A phenylalanine on one of the target's helices lay among the nonpolar side chains of the binding site, next to a strand whose backbone was available for hydrogen bonding. The target was a PqqD family protein, or possibly one domain of it, from an unclassified Microbacterium, and the binder was a nanobody (VHH) of 121 residues. All structures and binding effects described here were inferred by computation, and none was observed in an experiment.

Target sequence: MTAGFRVTDRVGVIDEGEVLYAATLPRGPIVVLEGTAALVWREACSGPADTLVERITPLVDAGSIDIAGSVTTFMEDLVARGLLERT

Starting nanobody sequence: QVQLQESGGGLVQAGGSLRLSCAASRSVYSIDLANWYRQPPGMQRELVATITNGGTTNYADSVKGRFTISRDRARNTVYLQMNSLKPEDTGVYYCNALIAENSWGLRVLYWGQGTQVTVSS

Predicted starting complex, target first:
Amino acid sequence: MTAGFRVTDRVGVIDEGEVLYAATLPRGPIVVLEGTAALVWREACSGPADTLVERITPLVDAGSIDIAGSVTTFMEDLVARGLLERT
Amino acid sequence: QVQLQESGGGLVQAGGSLRLSCAASRSVYSIDLANWYRQPPGMQRELVATITNGGTTNYADSVKGRFTISRDRARNTVYLQMNSLKPEDTGVYYCNALIAENSWGLRVLYWGQGTQVTVSS
Repeated sequence: MTAGFRVTDRVGVIDEGEVLYAATLPRGPIVVLEGTAALVWREACSGPADTLVERITPLVDAGSIDIAGSVTTFMEDLVARGLLERT
Repeated sequence: QVQLQESGGGLVQAGGSLRLSCAASRSVYSIDLANWYRQPPGMQRELVATITNGGTTNYADSVKGRFTISRDRARNTVYLQMNSLKPEDTGVYYCNALIAENSWGLRVLYWGQGTQVTVSS
């Protein structure tokens, strides 16, 4: 099982460490990812989808009780925007 | 998806006032940074006013004391009050905003389509 996520063709990414910028080229809106959003993007692109929530959980402030739901919704949004796609 | 729409432009005599609005098409988590730009005829677009997430405002020297930027967070709308208008204020006024789509740090920069302001002498 090697299902994961990758950056969609024609999407430009600039990762500056604390902030990540992405846009569908040439005219898509600039998307800015900071904090948890940037963490989830990086983990999604660098490891298997089925362990994503497990890998994110220790990296975030657990004030929210529904990390799994939040990650799922966020990933669906990134796919719907055409920024990431499932592999 | 969110769209920004400017309104409130039009034709006004020198010395008059207009209030521009820039509204998000649907509810968003917040508007973190908003700007007004203007493009005079045949000229480059220039920054007019900024309001930050914390409410700090900044203005171009040419409009200080005459223009006021403000924000209504409940309506997801940014305003530009323009008083003591001069013919040189003529141009297309654009807003843009860095809009927080969620609490996790996802932000998207959106531009409006522009609204014409014409100040006659």

Numbering runs sequentially along each chain and follows no antibody scheme. Below, residues 98 to 110 belong to the nanobody's third complementarity-determining region (CDR3), and all lower numbers belong to the target.

In the starting model, CDR3 lay along the target's Ile30 to Ala37 stretch, with backbone hydrogen bonds from Leu109 to Ile30, Arg107 to Val32, Gly105 to Glu34, and Trp104 to Thr36 and Ala37. Trp104 and Leu106 both touched the helical phenylalanine, Phe74. Glu101 formed a salt bridge with Arg81, and Leu98 rested on Val32. Each step was made on the best design so far, the current lead, and compared with it.

The first step, L106M, replaced a leucine that lay against the target's Leu33 and Phe74. The predicted effect was positive, and the variant became the current lead. Met106 kept both contacts and also reached Val31 and Arg81. Its longer, flexible side chain probably fitted more fully into the mostly nonpolar space between strand and helix.

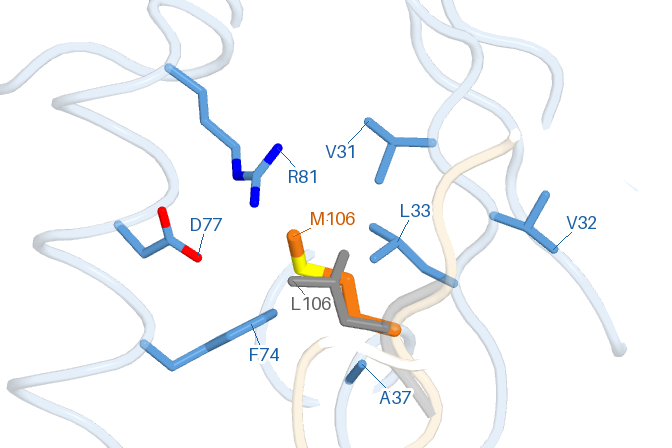
L106M, with the old side chain in gray, the new one in orange and target residues, including Val31, Leu33, Phe74 and Arg81, in blue. Each close-up shows one of several predicted models, with close polar atoms joined by dashes; some don't hold up in repeat predictions, and the text doesn't count them.

V108K altered a valine in contact with Pro29 and Val31. This variant was far inferior by the score and was dropped. It could not be placed on the target with confidence. A charged lysine presumably suited this nonpolar patch poorly, particularly with the positive Arg81 nearby.

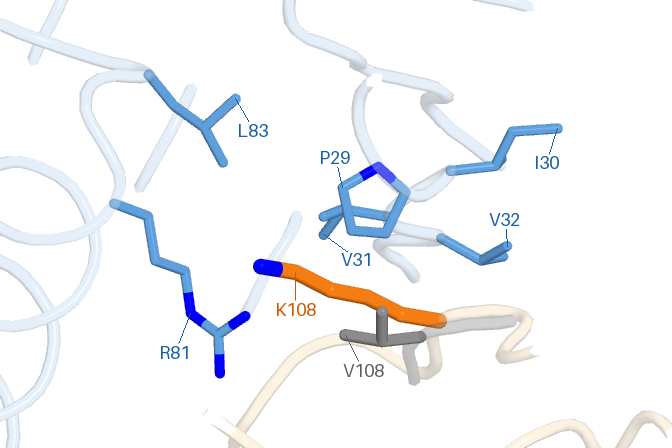
V108K laid onto the earlier design's pose, near target Pro29, Val31 and Arg81.

The next step combined R107S and L109I. Arg107 had a backbone bond to Val32 and, in the current lead, a salt bridge with Glu34, while Leu109 had a backbone bond to Ile30. The pair proved superior by the score, and both substitutions were carried forward. The backbone bonds survived, the salt bridge was lost, and Ile109 gained side-chain contact with Ile30. The salt bridge thus appeared dispensable, although this step could not apportion the gain.

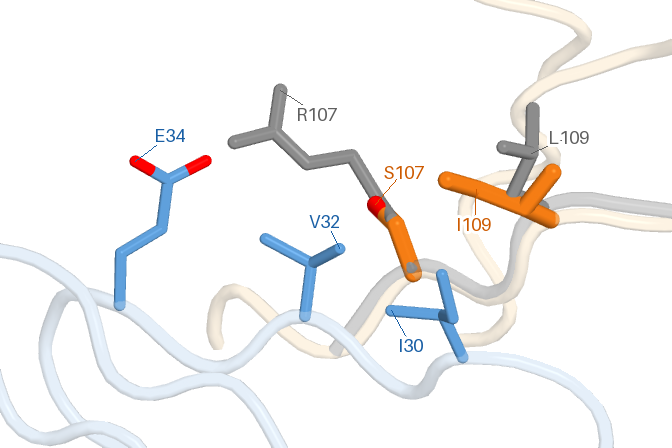
R107S and L109I beside target Ile30, Val32 and Glu34.

W104S replaced a tryptophan that bonded through its backbone to Thr36 and Ala37 and spread across Thr36, Val40, Ser70, Val71 and Phe74. The predicted effect was strongly negative, so tryptophan stayed. No reliable binding mode emerged, probably because a small polar serine left this largely nonpolar surface uncovered.

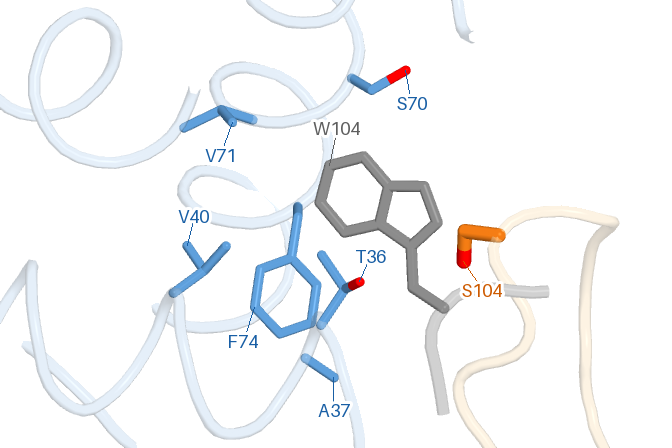
W104S laid onto the earlier design's pose, among target Thr36, Val40, Ser70, Val71 and Phe74.

G105S added a side chain to the glycine whose backbone bonded to Glu34. By the score, the result fell far below the current lead and was discarded. The complex was too uncertain for contacts to be assigned. Glycine can approach a partner closely and adopt backbone angles that strain other residues, and either property may have mattered here.

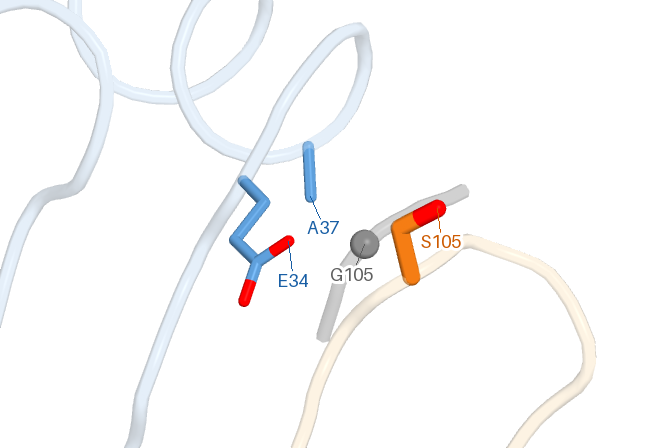
G105S next to target Glu34 and Ala37.

With W104N, the tryptophan covering the surface from Thr36 to Phe74 gave way to asparagine. A large negative effect was predicted, and the current lead was unchanged. Again the nanobody found no dependable position. Asparagine is larger than serine but also polar, which suggested a need for nonpolar contact at this position.

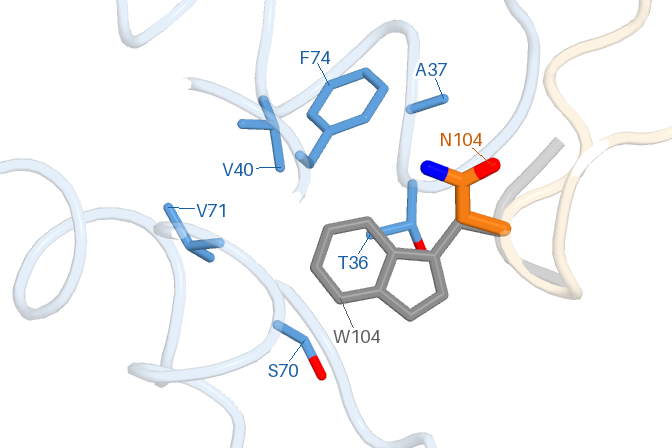
W104N laid onto the earlier design's pose, facing target Thr36, Ala37, Val40 and Phe74.

N102H and G105A were then introduced together. Asn102 only grazed Phe74, and Gly105 held the backbone bond to Glu34. The double variant was much inferior by the score, and neither substitution was kept. Its placement was uncertain. The earlier serine result cast suspicion on Ala105, but His102 could also have contributed.

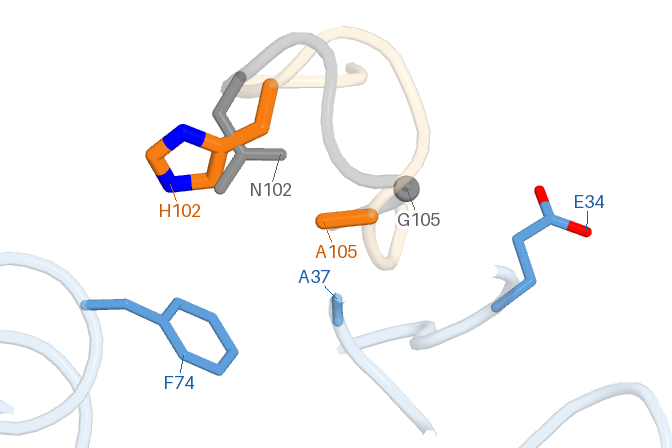
N102H and G105A laid onto the earlier design's pose, with target Glu34, Ala37 and Phe74.

M106I exchanged the methionine, which in the current lead touched Val31, Leu33, Phe74, Leu78 and Arg81. The predicted effect was sharply negative, and methionine was retained. No trustworthy arrangement of the chains was obtained. Isoleucine is also nonpolar, so shape was the likelier cause: unlike leucine and methionine, it branches right beside the backbone, where room may have been limited.

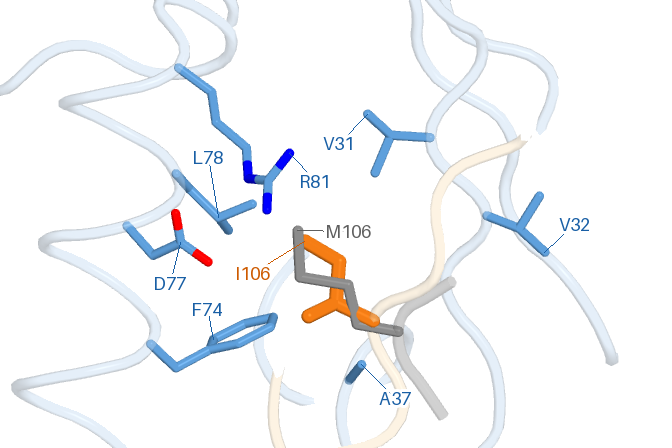
M106I among target Val31, Ala37, Phe74, Leu78 and Arg81.

In W104I, isoleucine took the place of the tryptophan resting on Thr36, Val40, Ser70, Val71 and Phe74. The variant was superior by the score and became the current lead. Ile104 preserved the backbone bonds to Thr36 and Ala37 and nestled against Thr36, Ala37 and Phe74. Taken with the serine and asparagine results, this suggested that a well-fitting nonpolar side chain mattered more than aromaticity or broad coverage.

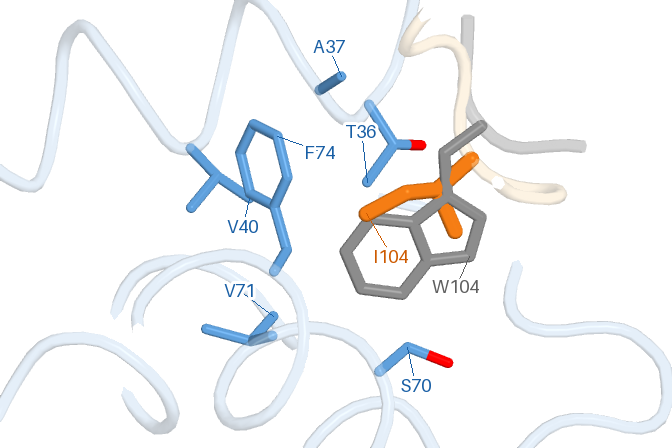
W104I with target Thr36, Ala37, Val40, Ser70, Val71 and Phe74.

Y110N replaced a tyrosine that leaned on Pro29. Its predicted effect was negative, and it was not adopted. Asn110 made no lasting contact with the target, and Val108 lost its contacts with Pro29 and Val31. The tyrosine may therefore have helped to seat this end of the loop.

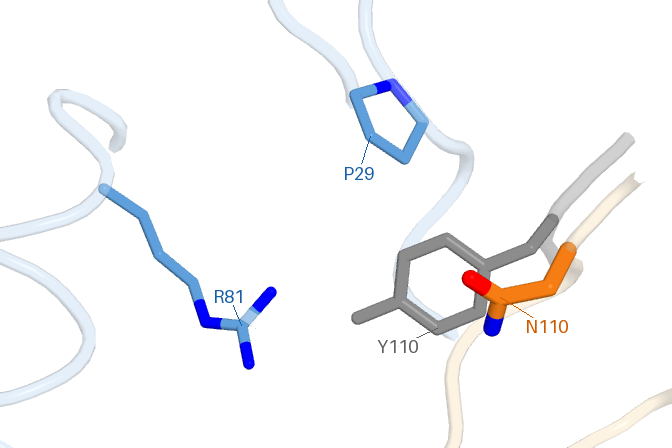
Y110N near target Pro29 and Arg81.

M106W put a tryptophan where methionine lay among Val31, Leu33, Phe74, Leu78 and Arg81. The score placed it far below the current lead, which stood. The model offered no convincing docking, plausibly because a broad, rigid ring could not fit a space that had accepted slimmer leucine and methionine.

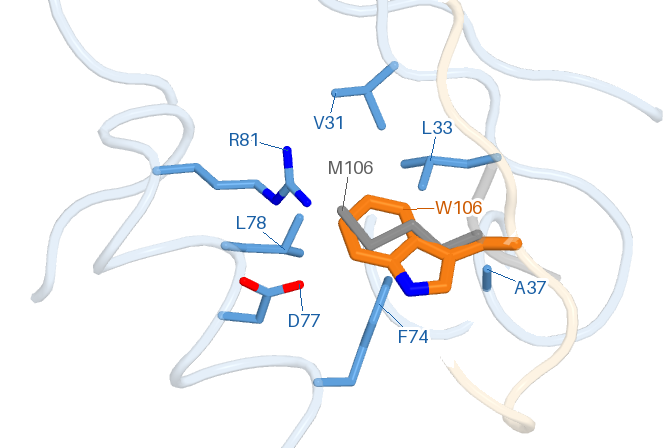
M106W surrounded by target Val31, Leu33, Phe74, Leu78 and Arg81.

Another step paired G105D, at the glycine bonded to Glu34, with Y110N, at the tyrosine touching Pro29. The predicted effect was strongly negative, and both were discarded. The binding mode became uncertain. Since Y110N alone had been less damaging, Asp105 probably added to the loss, by crowding the backbone or placing a negative charge near Glu34.

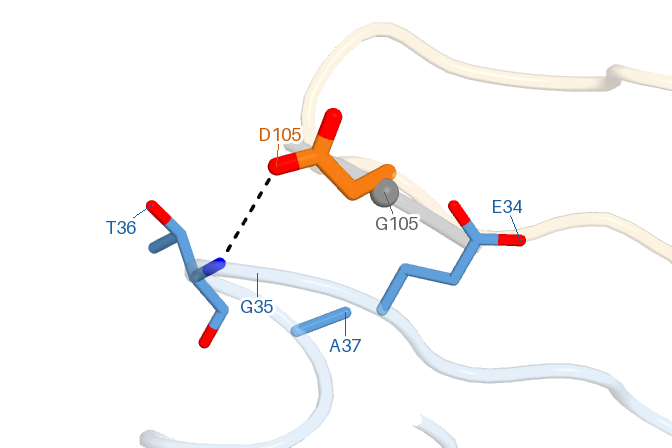
G105D beside target Glu34, Gly35, Thr36 and Ala37.

I109L restored the original leucine in place of an isoleucine that bonded to the Ile30 backbone and touched Ile30 and Val32. The predicted effect was neutral, and isoleucine remained. Leu109 kept only the backbone bond, while Ile104 picked up a contact with Ser70. This hinted that R107S had supplied the earlier paired gain, although position 104 had changed in the meantime.

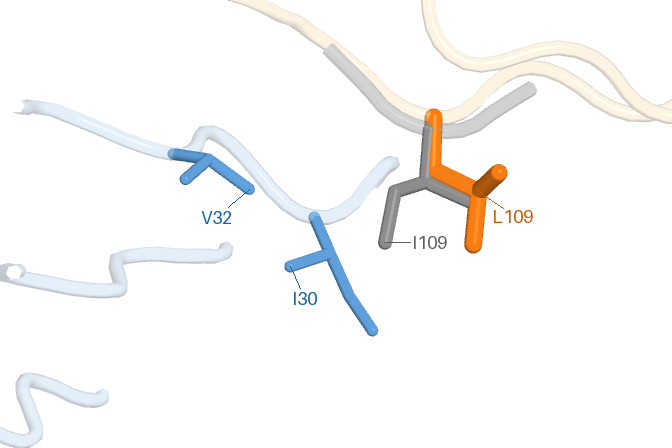
I109L alongside target Ile30 and Val32.

G105S was next combined with I109R, altering the glycine bonded to Glu34 and the isoleucine lying on Ile30 and Val32. The combination was far inferior by the score and was set aside. No well-defined complex resulted. G105S alone had already behaved this way, so little could be learned about Arg109.

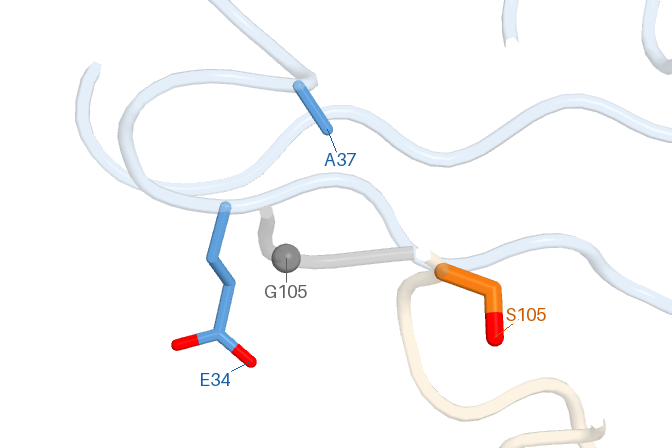
G105S laid onto the earlier design's pose, near target Glu34 and Ala37.

Y110F removed only the hydroxyl from the tyrosine next to Pro29. A negative effect was predicted, and tyrosine was kept. Phe110 had no persistent target contact, although Leu98 regained its contact with Val32. An aromatic ring alone seemed insufficient, and the hydroxyl may have helped to anchor the side chain near Arg81.

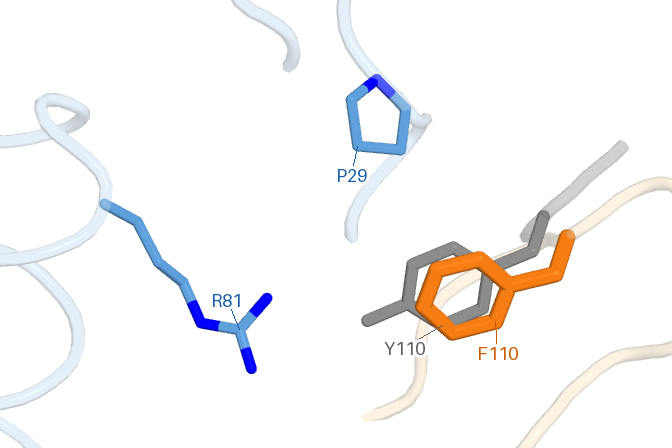
Y110F with target Pro29 and Arg81.

I109V and Y110F together shortened the isoleucine on Ile30 and Val32 and altered the tyrosine on Pro29. By the score this design was greatly inferior, and it went no further. Val109 held on to Ile30 but not Val32, and Phe110 again lacked a stable contact. Farther along, Ile104 lost its backbone bond to Thr36 and Met106 its contact with Arg81. The loss exceeded that of Y110F alone, suggesting that valine further loosened the loop in this setting.

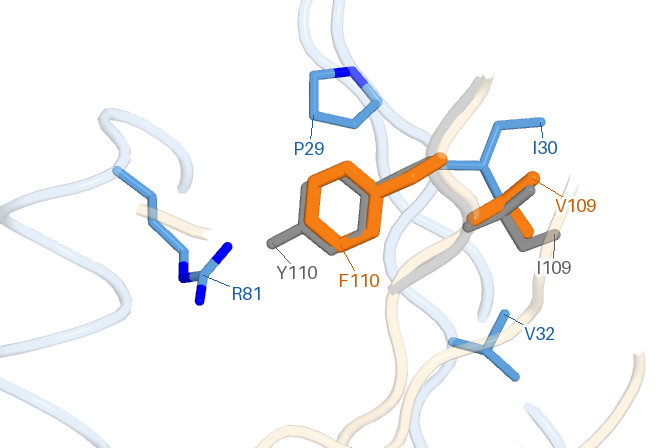
I109V and Y110F near target Pro29, Ile30, Val32 and Arg81.

N102V changed the asparagine that just brushed Phe74. The predicted effect was markedly negative, leaving the current lead in place. Val102 did not consistently touch the target, and the backbone bond between Ile104 and Thr36 disappeared. So slight an original contact hardly explained the loss; asparagine may instead have supported the shape of the loop.

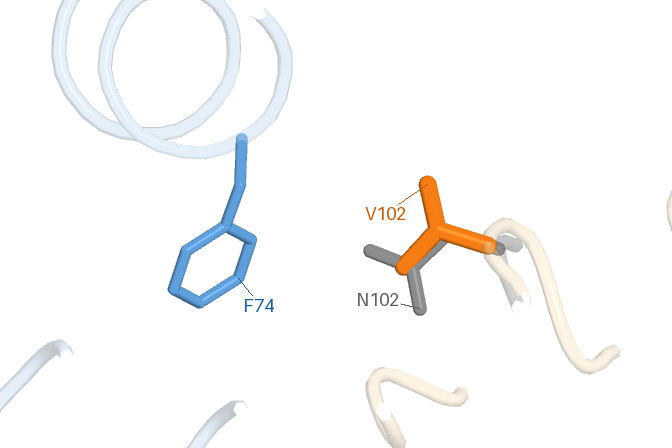
N102V near target Phe74.

I109W enlarged the residue that bonded to the Ile30 backbone and lay on Ile30 and Val32. It was superior by the score and took over as the current lead. Trp109 retained the bond and the side-chain contact with Ile30 but not that with Val32, and Val108 no longer touched Pro29. In this model Tyr110 hydrogen-bonded to Arg81. The ring may have covered Ile30 better, but the contacts did not clearly explain the gain.

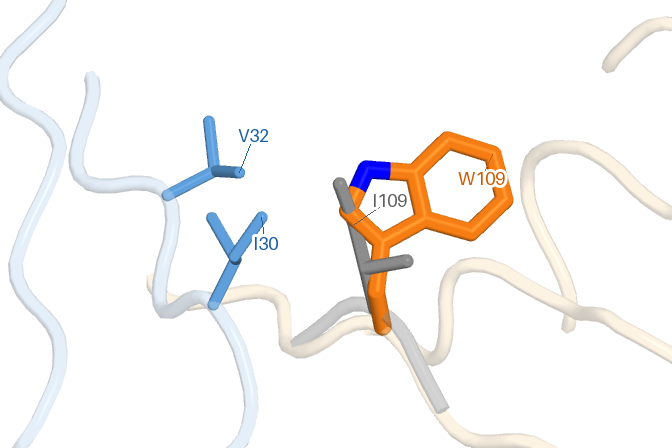
I109W next to target Ile30 and Val32.

I104P replaced the isoleucine that bonded to the Thr36 and Ala37 backbone and touched those residues, Ser70 and Phe74. The predicted effect was strongly negative, so isoleucine stayed. Pro104 made no sustained contact with the target. Val108 returned to Pro29, but Tyr110 lost its bond to Arg81, and Glu101 moved away from the like-charged Asp77. Proline, though nonpolar, restricts the backbone and lacks an amide hydrogen, which probably prevented this part of the loop from seating.

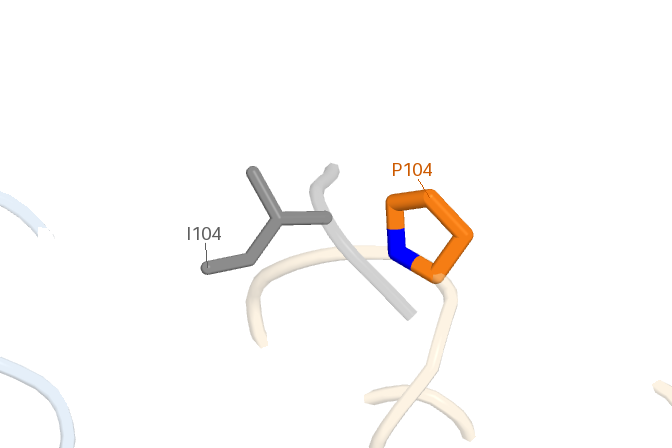
I104P, with the old binder laid onto the new pose and no target residue close enough to be drawn.

The best design overall was the one produced by I109W. It differed from the start by W104I, L106M, R107S and L109W, was far superior to it by the score, and had a confidently predicted interface.

Final nanobody sequence: QVQLQESGGGLVQAGGSLRLSCAASRSVYSIDLANWYRQPPGMQRELVATITNGGTTNYADSVKGRFTISRDRARNTVYLQMNSLKPEDTGVYYCNALIAENSIGMSVWYWGQGTQVTVSS

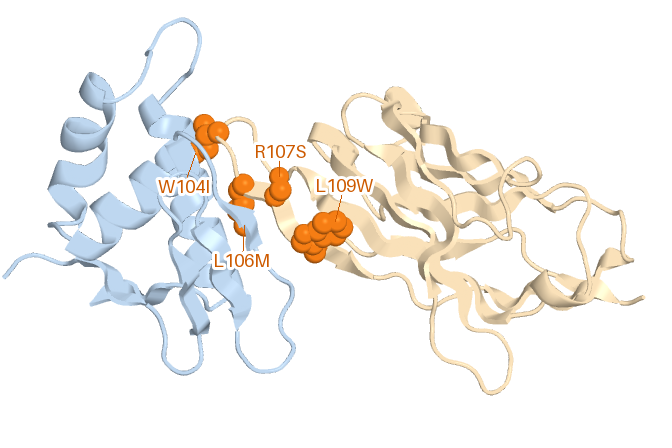
The whole final complex, with the target in pale blue, the nanobody in pale orange and the side chains that differ from the start as orange spheres.

For this target, the predictions favored a CDR3 whose backbone at positions 104, 105, 107 and 109 paired with the target's Ile30 to Ala37 stretch, with nonpolar side chains at 104 and 106 meeting Phe74. Position 104 did best with isoleucine, tolerated tryptophan, and fared badly with polar residues or proline. Position 106 preferred slender methionine to leucine, and accommodated neither isoleucine nor tryptophan. Glycine was favored at 105, where every variant carrying a side chain was predicted to do much worse.

Along the strand, serine sufficed at 107 without a salt bridge to Glu34. Position 108 favored nonpolar valine over lysine against Val31, and 109 accepted leucine or isoleucine but did best with tryptophan on Ile30. Tyr110 was preferred with its hydroxyl intact, and Asn102 was better left in place despite its slight contact. Glu101 kept its salt bridge with Arg81 while lying close to Asp77, but was never varied. Overall, the predictions argued against polar or charged groups on the nonpolar patches, ill-fitting shapes at 106, and substitutions likely to disturb the backbone pairing.